Mutating a nanobody against the copper resistance protein CopC

The starting design is a 113-residue nanobody that lies against the β-strands of CopC from Hyphomicrobium. Every structure and every effect on binding described here comes from a model that predicts complexes and assesses their interfaces, not from experiment.

CopC sequence: MFRNKAHLIATALVLAASSPALAHEEAKGSHGGHVMEASGHHIEFVPSPTEVTFYLSDEAGKPIPSKDAKAKAFVQDGGKTTPLALTPADPDKLTAKLATPLTPGSKVAVTATMPDGHNLQARYVVP

Starting nanobody: QVQLQESGGGLVQPGGSLRLSCAASGTTISGRLLGWYRQAPGKERELVASIIDPDHTIYAESVEGRFTISRDNVKNTLYLQMNSLKPEDTAMYYCRDLFGTSWGQGTQVTVSS

This is the structural model for those sequences.
């Protein structure tokens, strides 16, 4: 459920759990995308008209080699879910080519097992 | 709306096997990204496995090689075959559409000698 951890305080930690906004606040990453944090890892989602890119980094923001993660991604649009064909690229990226641009408002999920054994799940909305 | 109900949990000795079922009603599971999660006492809920079709599965490293996720679109049911069970697998197990927002009651798995 947005799980948690959070409840809100700004706020002093106003750890808010929440609400209308998903609990994992989407911060802009260093590549201009939406970052989700899970289990000490960051995954930044950057869509473009021809390609989707996920950047992987540790809690301190240091890149994590993408070849060492087992990850799958999927897009859901209009109730249909289809896989995104991820391939590793350069040291810390997973990319998938797009035959057509993702529709704004579509949902994207990535699931990954990192080299340290942690399982991550992140969800994004296409801007 | 899909309604999912978990079953098949129970008490089993280490090394044993169980098969969990997740029966769906209200609409088909065909085309949905489904998964099993578990929550051990005092821990956060974690994804154990997910599937959209047999070529697109992922497993937590702690269960890979021991657990198998599968689905039967005709019976509208998701399964988790759990082999070589360990005490660390003790948890409440839940199934869900990974894009969904609600949880069912779960089914308890307890592995102890």
């Amino acid at each position: 459920m947005f799980r948690n951890k959070a409840h809100l305080i700004a706020t002093a930690l106003v750890l808010a759990a929440s609400s209308p906004a998903l609990a994992h606040e989407e911060a802009k990453g260093s590549h201009g995308g939406h970052v989700m944090e899970a289990s000490g890892h960051h995954i930044e989602f950057v869509p473009s008209p021809t390609e989707v890119t996920f950047y992987l980094s540790d809690e301190a923001g240091k890149p994590i080699p993408s070849k060492d993660a087992k990850a799958k991604a999927f897009v859901q649009d209009g109730g249909k879910t289809t896989p995104l064909a991820l391939t590793p690229a350069d040291p810390d990226k997973l990319t998938a080519k797009l035959a057509t641009p993702l529709t704004p408002g579509s949902k994207v999920a990535v699931t990954a097992t990192m080299p340290d054994g942690h399982n991550l799940q992140a969800r994004y909305v296409v801007p | 709306q899909v309604q999912l109900q978990e079953s098949g949990g129970g008490l089993v000795q280490p090394g044993g096997s169980l098969r969990l079922s997740c029966a769906a009603s209200g609409t088909t599971i065909s085309g949905r990204l489904l998964g099993w999660y578990r929550q051990a006492p005092g821990k956060e809920r974690e994804l154990v496995a997910s599937i959209i079709d047999p070529d697109h599965t992922i497993y937590a490293e702690s269960v890979e090689g021991r657990f198998t996720i599968s689905r039967d679109n005709v019976k509208n049911t998701l399964y988790l075959q759990m082999n070589s069970l360990k005490p660390e697998d003790t948890a409440m197990y839940y199934c869900r559409d990974l894009f969904g927002t609600s949880w069912g009651q779960g089914t308890q798995v307890t592995v102890s000698s």

Residues are numbered sequentially along each chain, not by an antibody scheme. In the nanobody's CDR3, F99 nestles among CopC's F74, Q76, K107, V108 and A109. Its neighbours L98 and G100 form backbone hydrogen bonds to target R123, which also lies near the like-charged nanobody R96. From CDR1, L33 touches target F74. In CDR2, I52 meets target T81, H56 meets target P83, and I58 rests on target K72 and T111.

The framework takes part too: Y37 hydrogen-bonds to target Q121, L47 contacts target T111, and E64 forms a salt bridge with target K70. All mutations are in the nanobody, and each mutant is compared with the working design, the best one so far.

1. The first mutant combines I58→M, at the residue resting on target K72 and T111, with L98→V, at one whose backbone bonds to target R123. It is a better predicted binder and becomes the working design. M58 keeps the old contacts and adds target A71, while V98 retains the backbone bond. Flexible methionine may fit the strand more closely, but neither mutation can be credited separately.

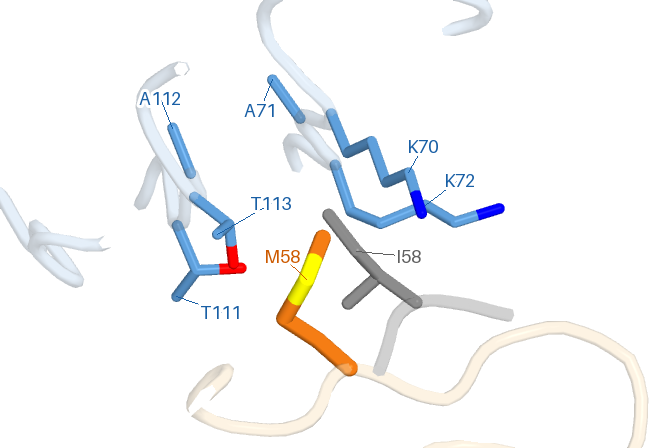
I58→M near CopC K70, A71, K72 and T111, with the old side chain gray, the new one orange and target residues blue. Here and below, any dashes link polar atoms that lie close in one sampled model; the text follows the consensus of the predictions, so the two can differ.

2. F99→W enlarges the ring that sits among target F74, Q76, K107, V108 and A109. Predicted affinity is lower, so F99 stays. The model cannot place this mutant with confidence, which leaves its contacts unknown. The larger indole may fit awkwardly in a space that suits a phenyl ring.

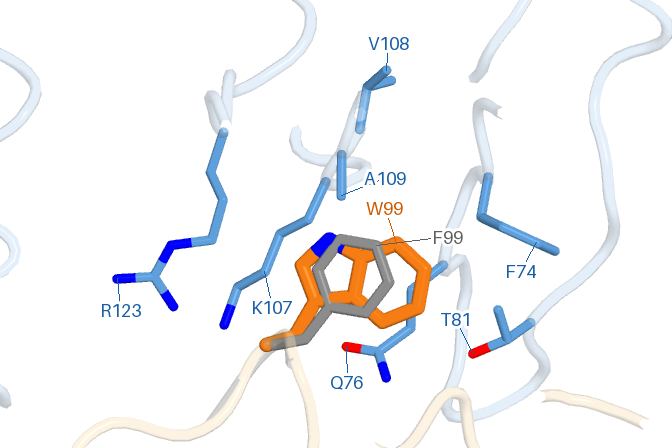
F99→W, laid onto the earlier design's pose, with CopC F74, Q76, K107, V108 and A109.

3. L33→F and F99→L exchange an aliphatic and an aromatic side chain between two positions that both touch target F74. The pair is predicted to destabilize the complex greatly and is dropped. No reliable pose emerges. A ring at position 33 apparently cannot stand in for one at 99, although this mutant does not separate the two effects.

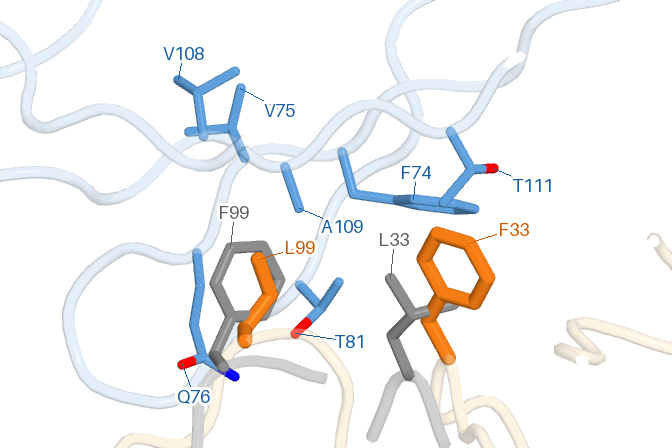
L33→F and F99→L beside CopC F74, Q76, V108 and A109.

4. L33→H replaces the leucine lying against target F74 with an imidazole ring. This is a much poorer predicted binder, and leucine is retained. Its binding geometry is uncertain, but a rigid, polar ring plausibly suits the nonpolar face of target F74 less well than an aliphatic group does.

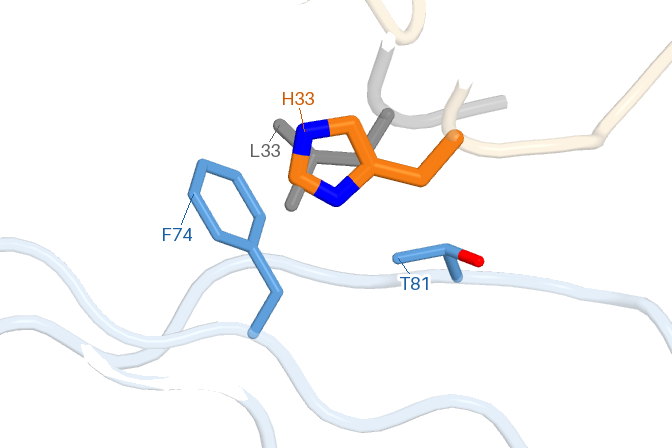
L33→H with CopC F74 and T81.

5. D97→S alters a CDR3 residue that only grazes target Q76, while F99→M puts a flexible chain in place of the ring between target F74 and A109. Predicted affinity is far lower, and neither is kept. The model finds no convincing arrangement. Losing the flat phenyl surface is a likely cause, though the loss of the aspartate may contribute.

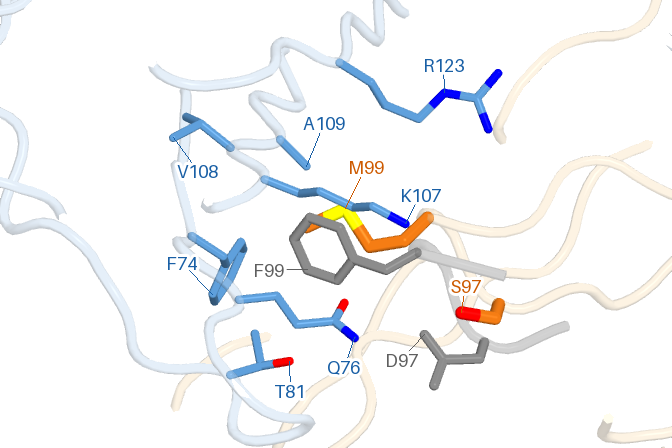
D97→S and F99→M with CopC F74, Q76, A109 and R123.

6. F99→L now appears alone, in the site lined by target F74, Q76 and K107 through A109. It is predicted to destabilize the complex severely and is set aside, with no dependable pose to inspect. This mutation is therefore enough to produce a loss like that of mutant 3. Leucine is hydrophobic too, so the site seems to require phenylalanine's shape or aromatic character as well.

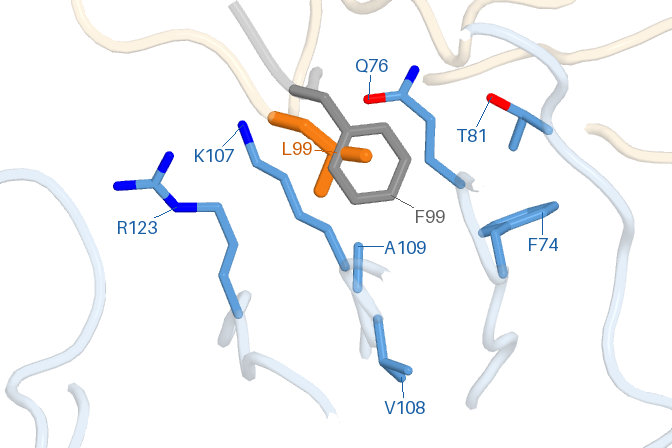
F99→L among CopC F74, Q76, K107, V108 and A109.

7. L33→F returns with F99→I, again changing two residues that contact target F74. The result is a far poorer predicted binder, leaving the working design unchanged. Its placement is unresolved. Branched isoleucine probably imitates a flat ring no better than leucine does, and the effect of L33→F itself remains unknown.

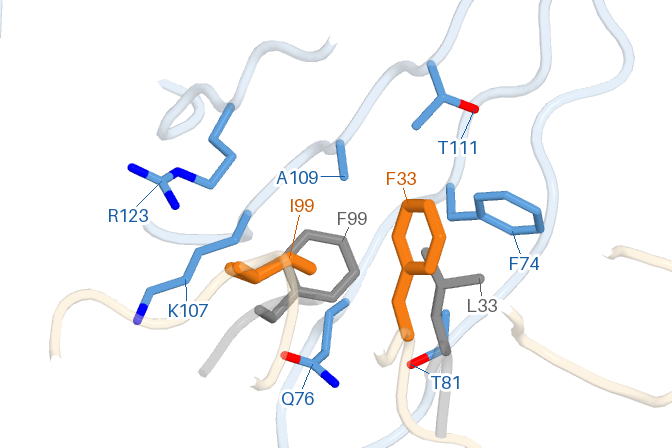
L33→F and F99→I near CopC F74, Q76, T81 and A109.

8. V98→N puts a polar amide on the residue whose backbone bonds to target R123. Predicted affinity is much lower, so valine remains. No trustworthy pose is available. Asparagine has the same backbone groups to offer, which suggests that the side chain matters indirectly, perhaps through nonpolar packing that holds CDR3 in shape.

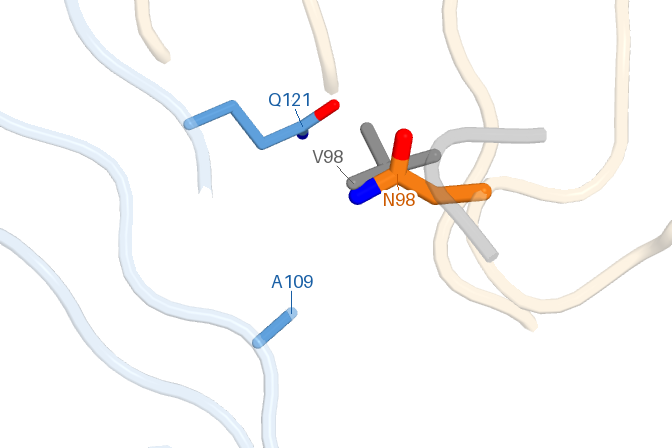
V98→N with CopC A109 and Q121.

9. D97→G removes the side chain that brushes target Q76, and V98→T adds a hydroxyl next to the backbone bond with target R123. Together they are predicted to destabilize the complex strongly, and both are discarded. The model settles on no clear binding mode. Glycine may loosen the loop, or threonine may be too polar despite its valine-like shape.

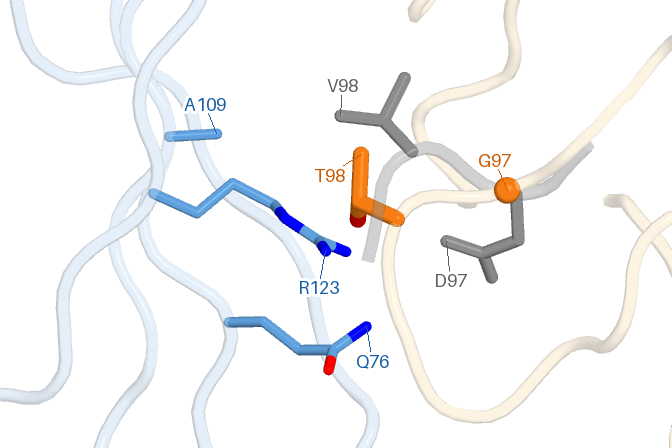
D97→G and V98→T, laid onto the earlier design's pose, with CopC Q76, A109 and R123.

10. T57→I makes a CDR2 residue more hydrophobic at a spot with only glancing contact to target K72. Predicted affinity is higher, and I57 joins the working design. The isoleucine hardly reaches target K72 either, so its contacts do not explain the gain. An indirect effect on the set of CDR2 is possible.

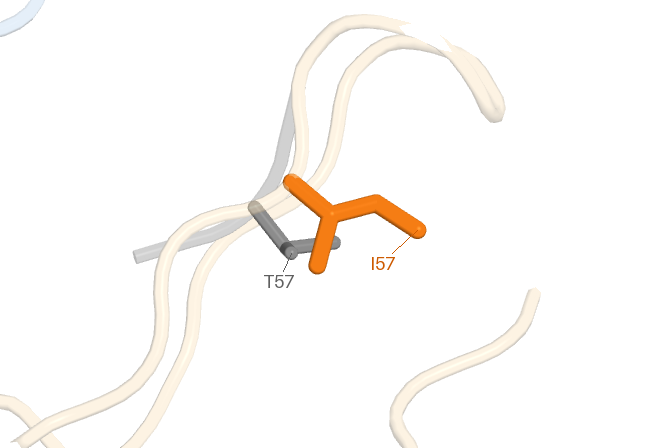
T57→I, with no CopC residue close enough to be drawn.

11. V98→W introduces a very large side chain where the nanobody backbone meets target R123. The mutant is a much poorer predicted binder and is not carried forward. It cannot be positioned reliably, but crowding is a reasonable guess. Taken with V98→N, this suggests that position 98 needs both modest size and nonpolar character.

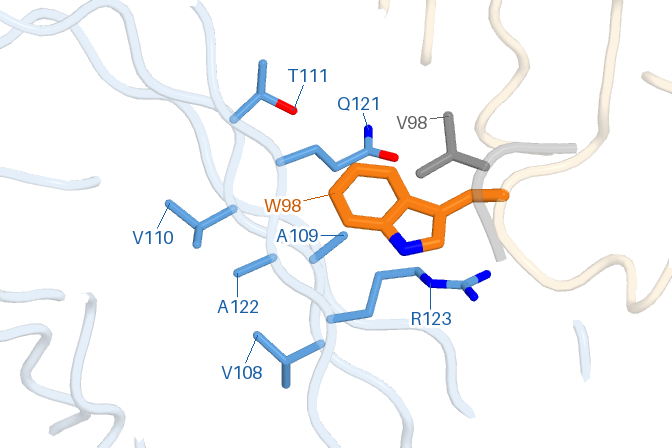
V98→W, laid onto the earlier design's pose, with CopC A109, T111, Q121 and R123.

12. M58→K places a positive charge on a residue that, in the working design, lies across target T111, A112 and T113. Predicted affinity is far lower, and methionine stays. The new contacts cannot be read with confidence. Lysine is similarly long and flexible, so its charge is the likely problem: it is costly to bury, and target K70 and K72 are nearby.

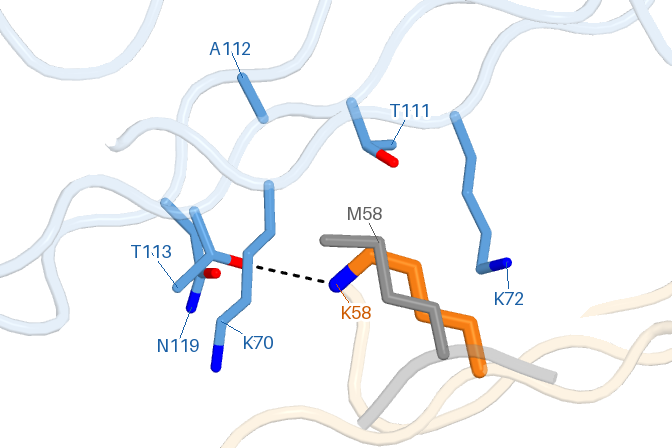
M58→K near CopC K70, K72, T111, A112 and T113.

13. M58→Y brings a ring to the same stretch, target T111 through T113, while S102→Y changes a CDR3 residue with no consistent target contact. This combination is predicted to destabilize the complex markedly and is rejected. With no secure pose, we can only infer that rigid tyrosine may fit position 58 badly; the tyrosine at 102 could also be responsible.

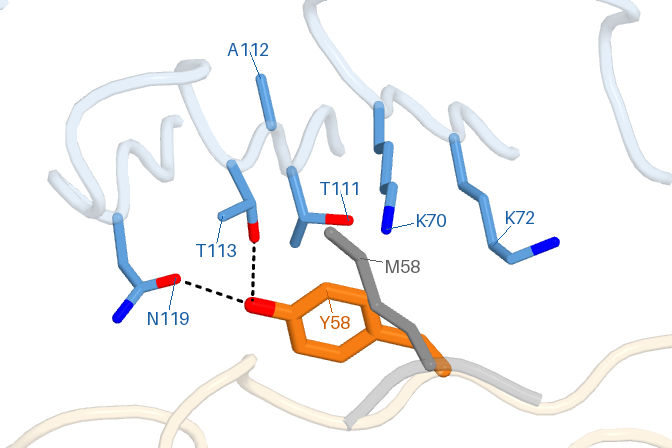
M58→Y near CopC K70, K72, T111, A112 and T113.

14. F99→P removes the ring that contacts target F74 and its neighbours, and G100→S adds a side chain where the backbone bonds to target R123. A far poorer predicted binder results, so both original residues stay. The complex is poorly defined. Proline restricts the backbone and serine lacks glycine's freedom, so either could distort CDR3, on top of the lost aromatic packing.

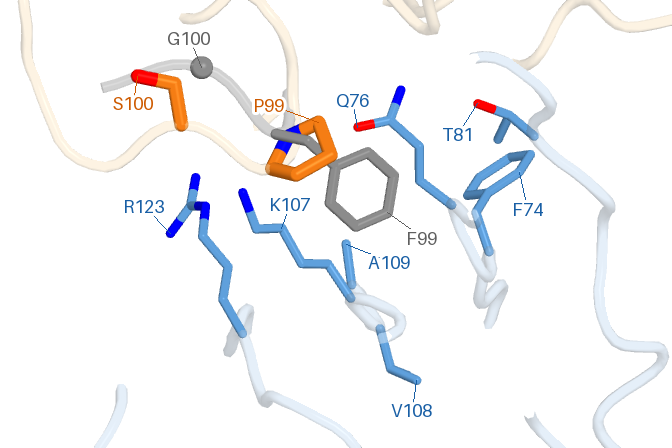
F99→P and G100→S with CopC F74, Q76, A109 and R123.

15. T101→I changes a CDR3 residue that makes no lasting contact with CopC. Predicted affinity is about the same, and the working design keeps threonine. Isoleucine finds no steady partner either, which probably explains why the added hydrophobic surface brings nothing.

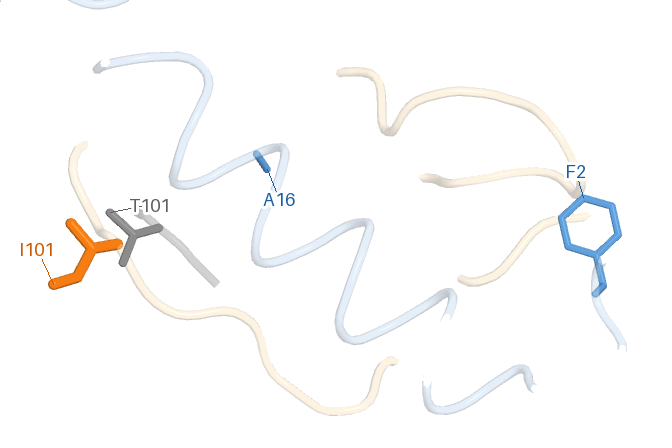
T101→I with CopC F2 and A16.

16. I52→Y puts a phenol ring in CDR2, where isoleucine currently touches target F74 and T81. It is predicted to stabilize the complex greatly and enters the working design. Y52 keeps those contacts, extends to target P83 and hydrogen-bonds to the backbone of target T81. The gain likely comes from pairing a broader packing surface with a polar anchor on the strand.

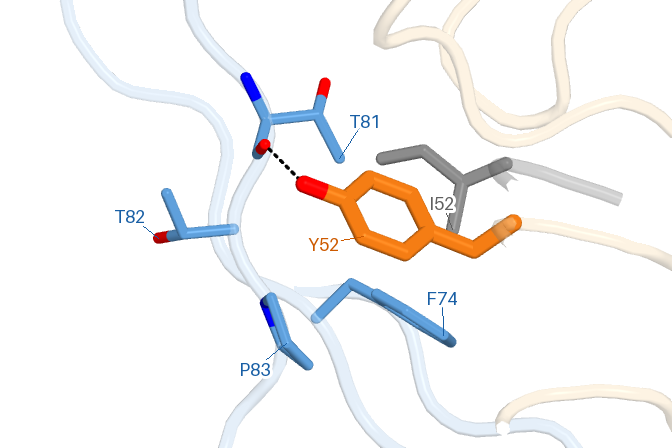
I52→Y beside CopC F74, T81, T82 and P83.

17. F99→Q substitutes an amide for the ring, which now touches target T81 as well as F74, Q76, K107, V108 and A109. Predicted affinity is much lower, and F99 is kept. The model gives no dependable placement, even with Y52 present. Glutamine presumably cannot supply the flat, nonpolar surface this site favors.

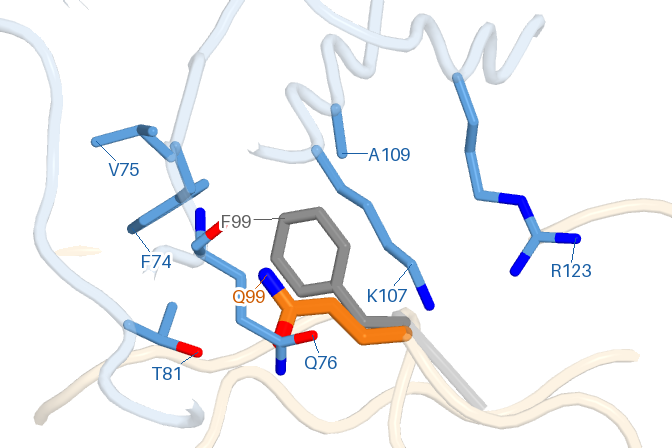
F99→Q, laid onto the earlier design's pose, with CopC F74, Q76, T81, K107 and A109.

18. L33→A trims the side chain against target F74 to a methyl group. The mutant is about as good a predicted binder as the working design, which retains leucine. A33 still touches target F74. Elsewhere, nanobody L47 gains a backbone hydrogen bond to target N119, while nanobody E61 loses its own backbone bond to that residue and its contact with target G117. Leucine's full bulk thus seems dispensable here, and histidine's earlier cost more likely reflects polarity or shape.

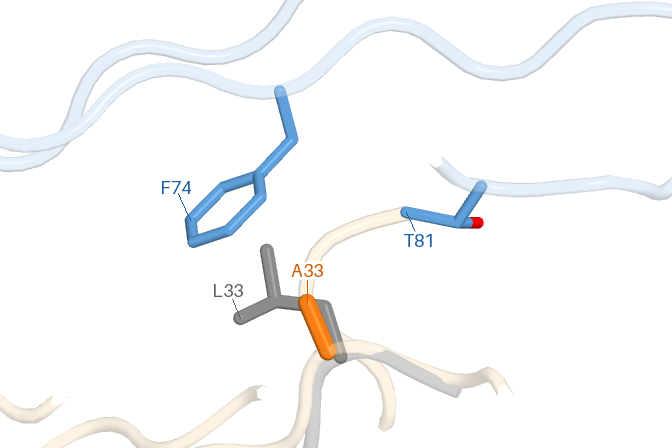
L33→A with CopC F74 and T81.

The best design overall is mutant 16, which carries I52→Y, T57→I, I58→M and L98→V. It is a far better predicted binder than the starting design, and its interface is modelled with confidence.

Final nanobody: QVQLQESGGGLVQPGGSLRLSCAASGTTISGRLLGWYRQAPGKERELVASIYDPDHIMYAESVEGRFTISRDNVKNTLYLQMNSLKPEDTAMYYCRDVFGTSWGQGTQVTVSS

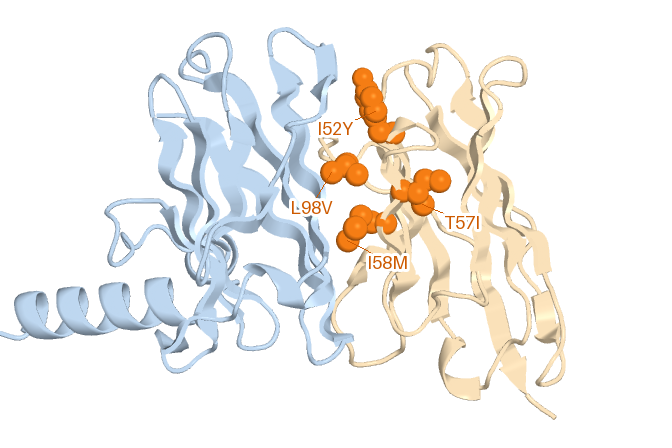
The whole final complex, with CopC pale blue, the nanobody pale orange and the side chains that differ from the start as orange spheres.

What does CopC want from a binder? The predictions favor aromatic packing around target F74. Nanobody position 99 prefers phenylalanine: tryptophan, leucine and glutamine each lower predicted affinity on their own, and no paired replacement escapes a loss. Position 52 favors tyrosine, which spans target F74, T81 and P83 and bonds to the target backbone. Nearby, nanobody position 33 accepts leucine or alanine, but not histidine.

Along target K70 to K72 and T111, the predictions favor an uncharged, flexible side chain such as methionine at nanobody position 58, although its benefit was seen only together with L98→V. Isoleucine is preferred to threonine at 57, for unclear reasons. In CDR3, a compact nonpolar residue at 98 and glycine at 100 provide the backbone bonds to target R123, while framework Y37 and E61 bond to target Q121 and N119.

The changes to avoid, by these predictions, are replacing nanobody F99, putting a positive charge at 58, and making 98 polar or very bulky. Extra hydrophobicity at 101, which has no steady contact with CopC, offers no predicted benefit.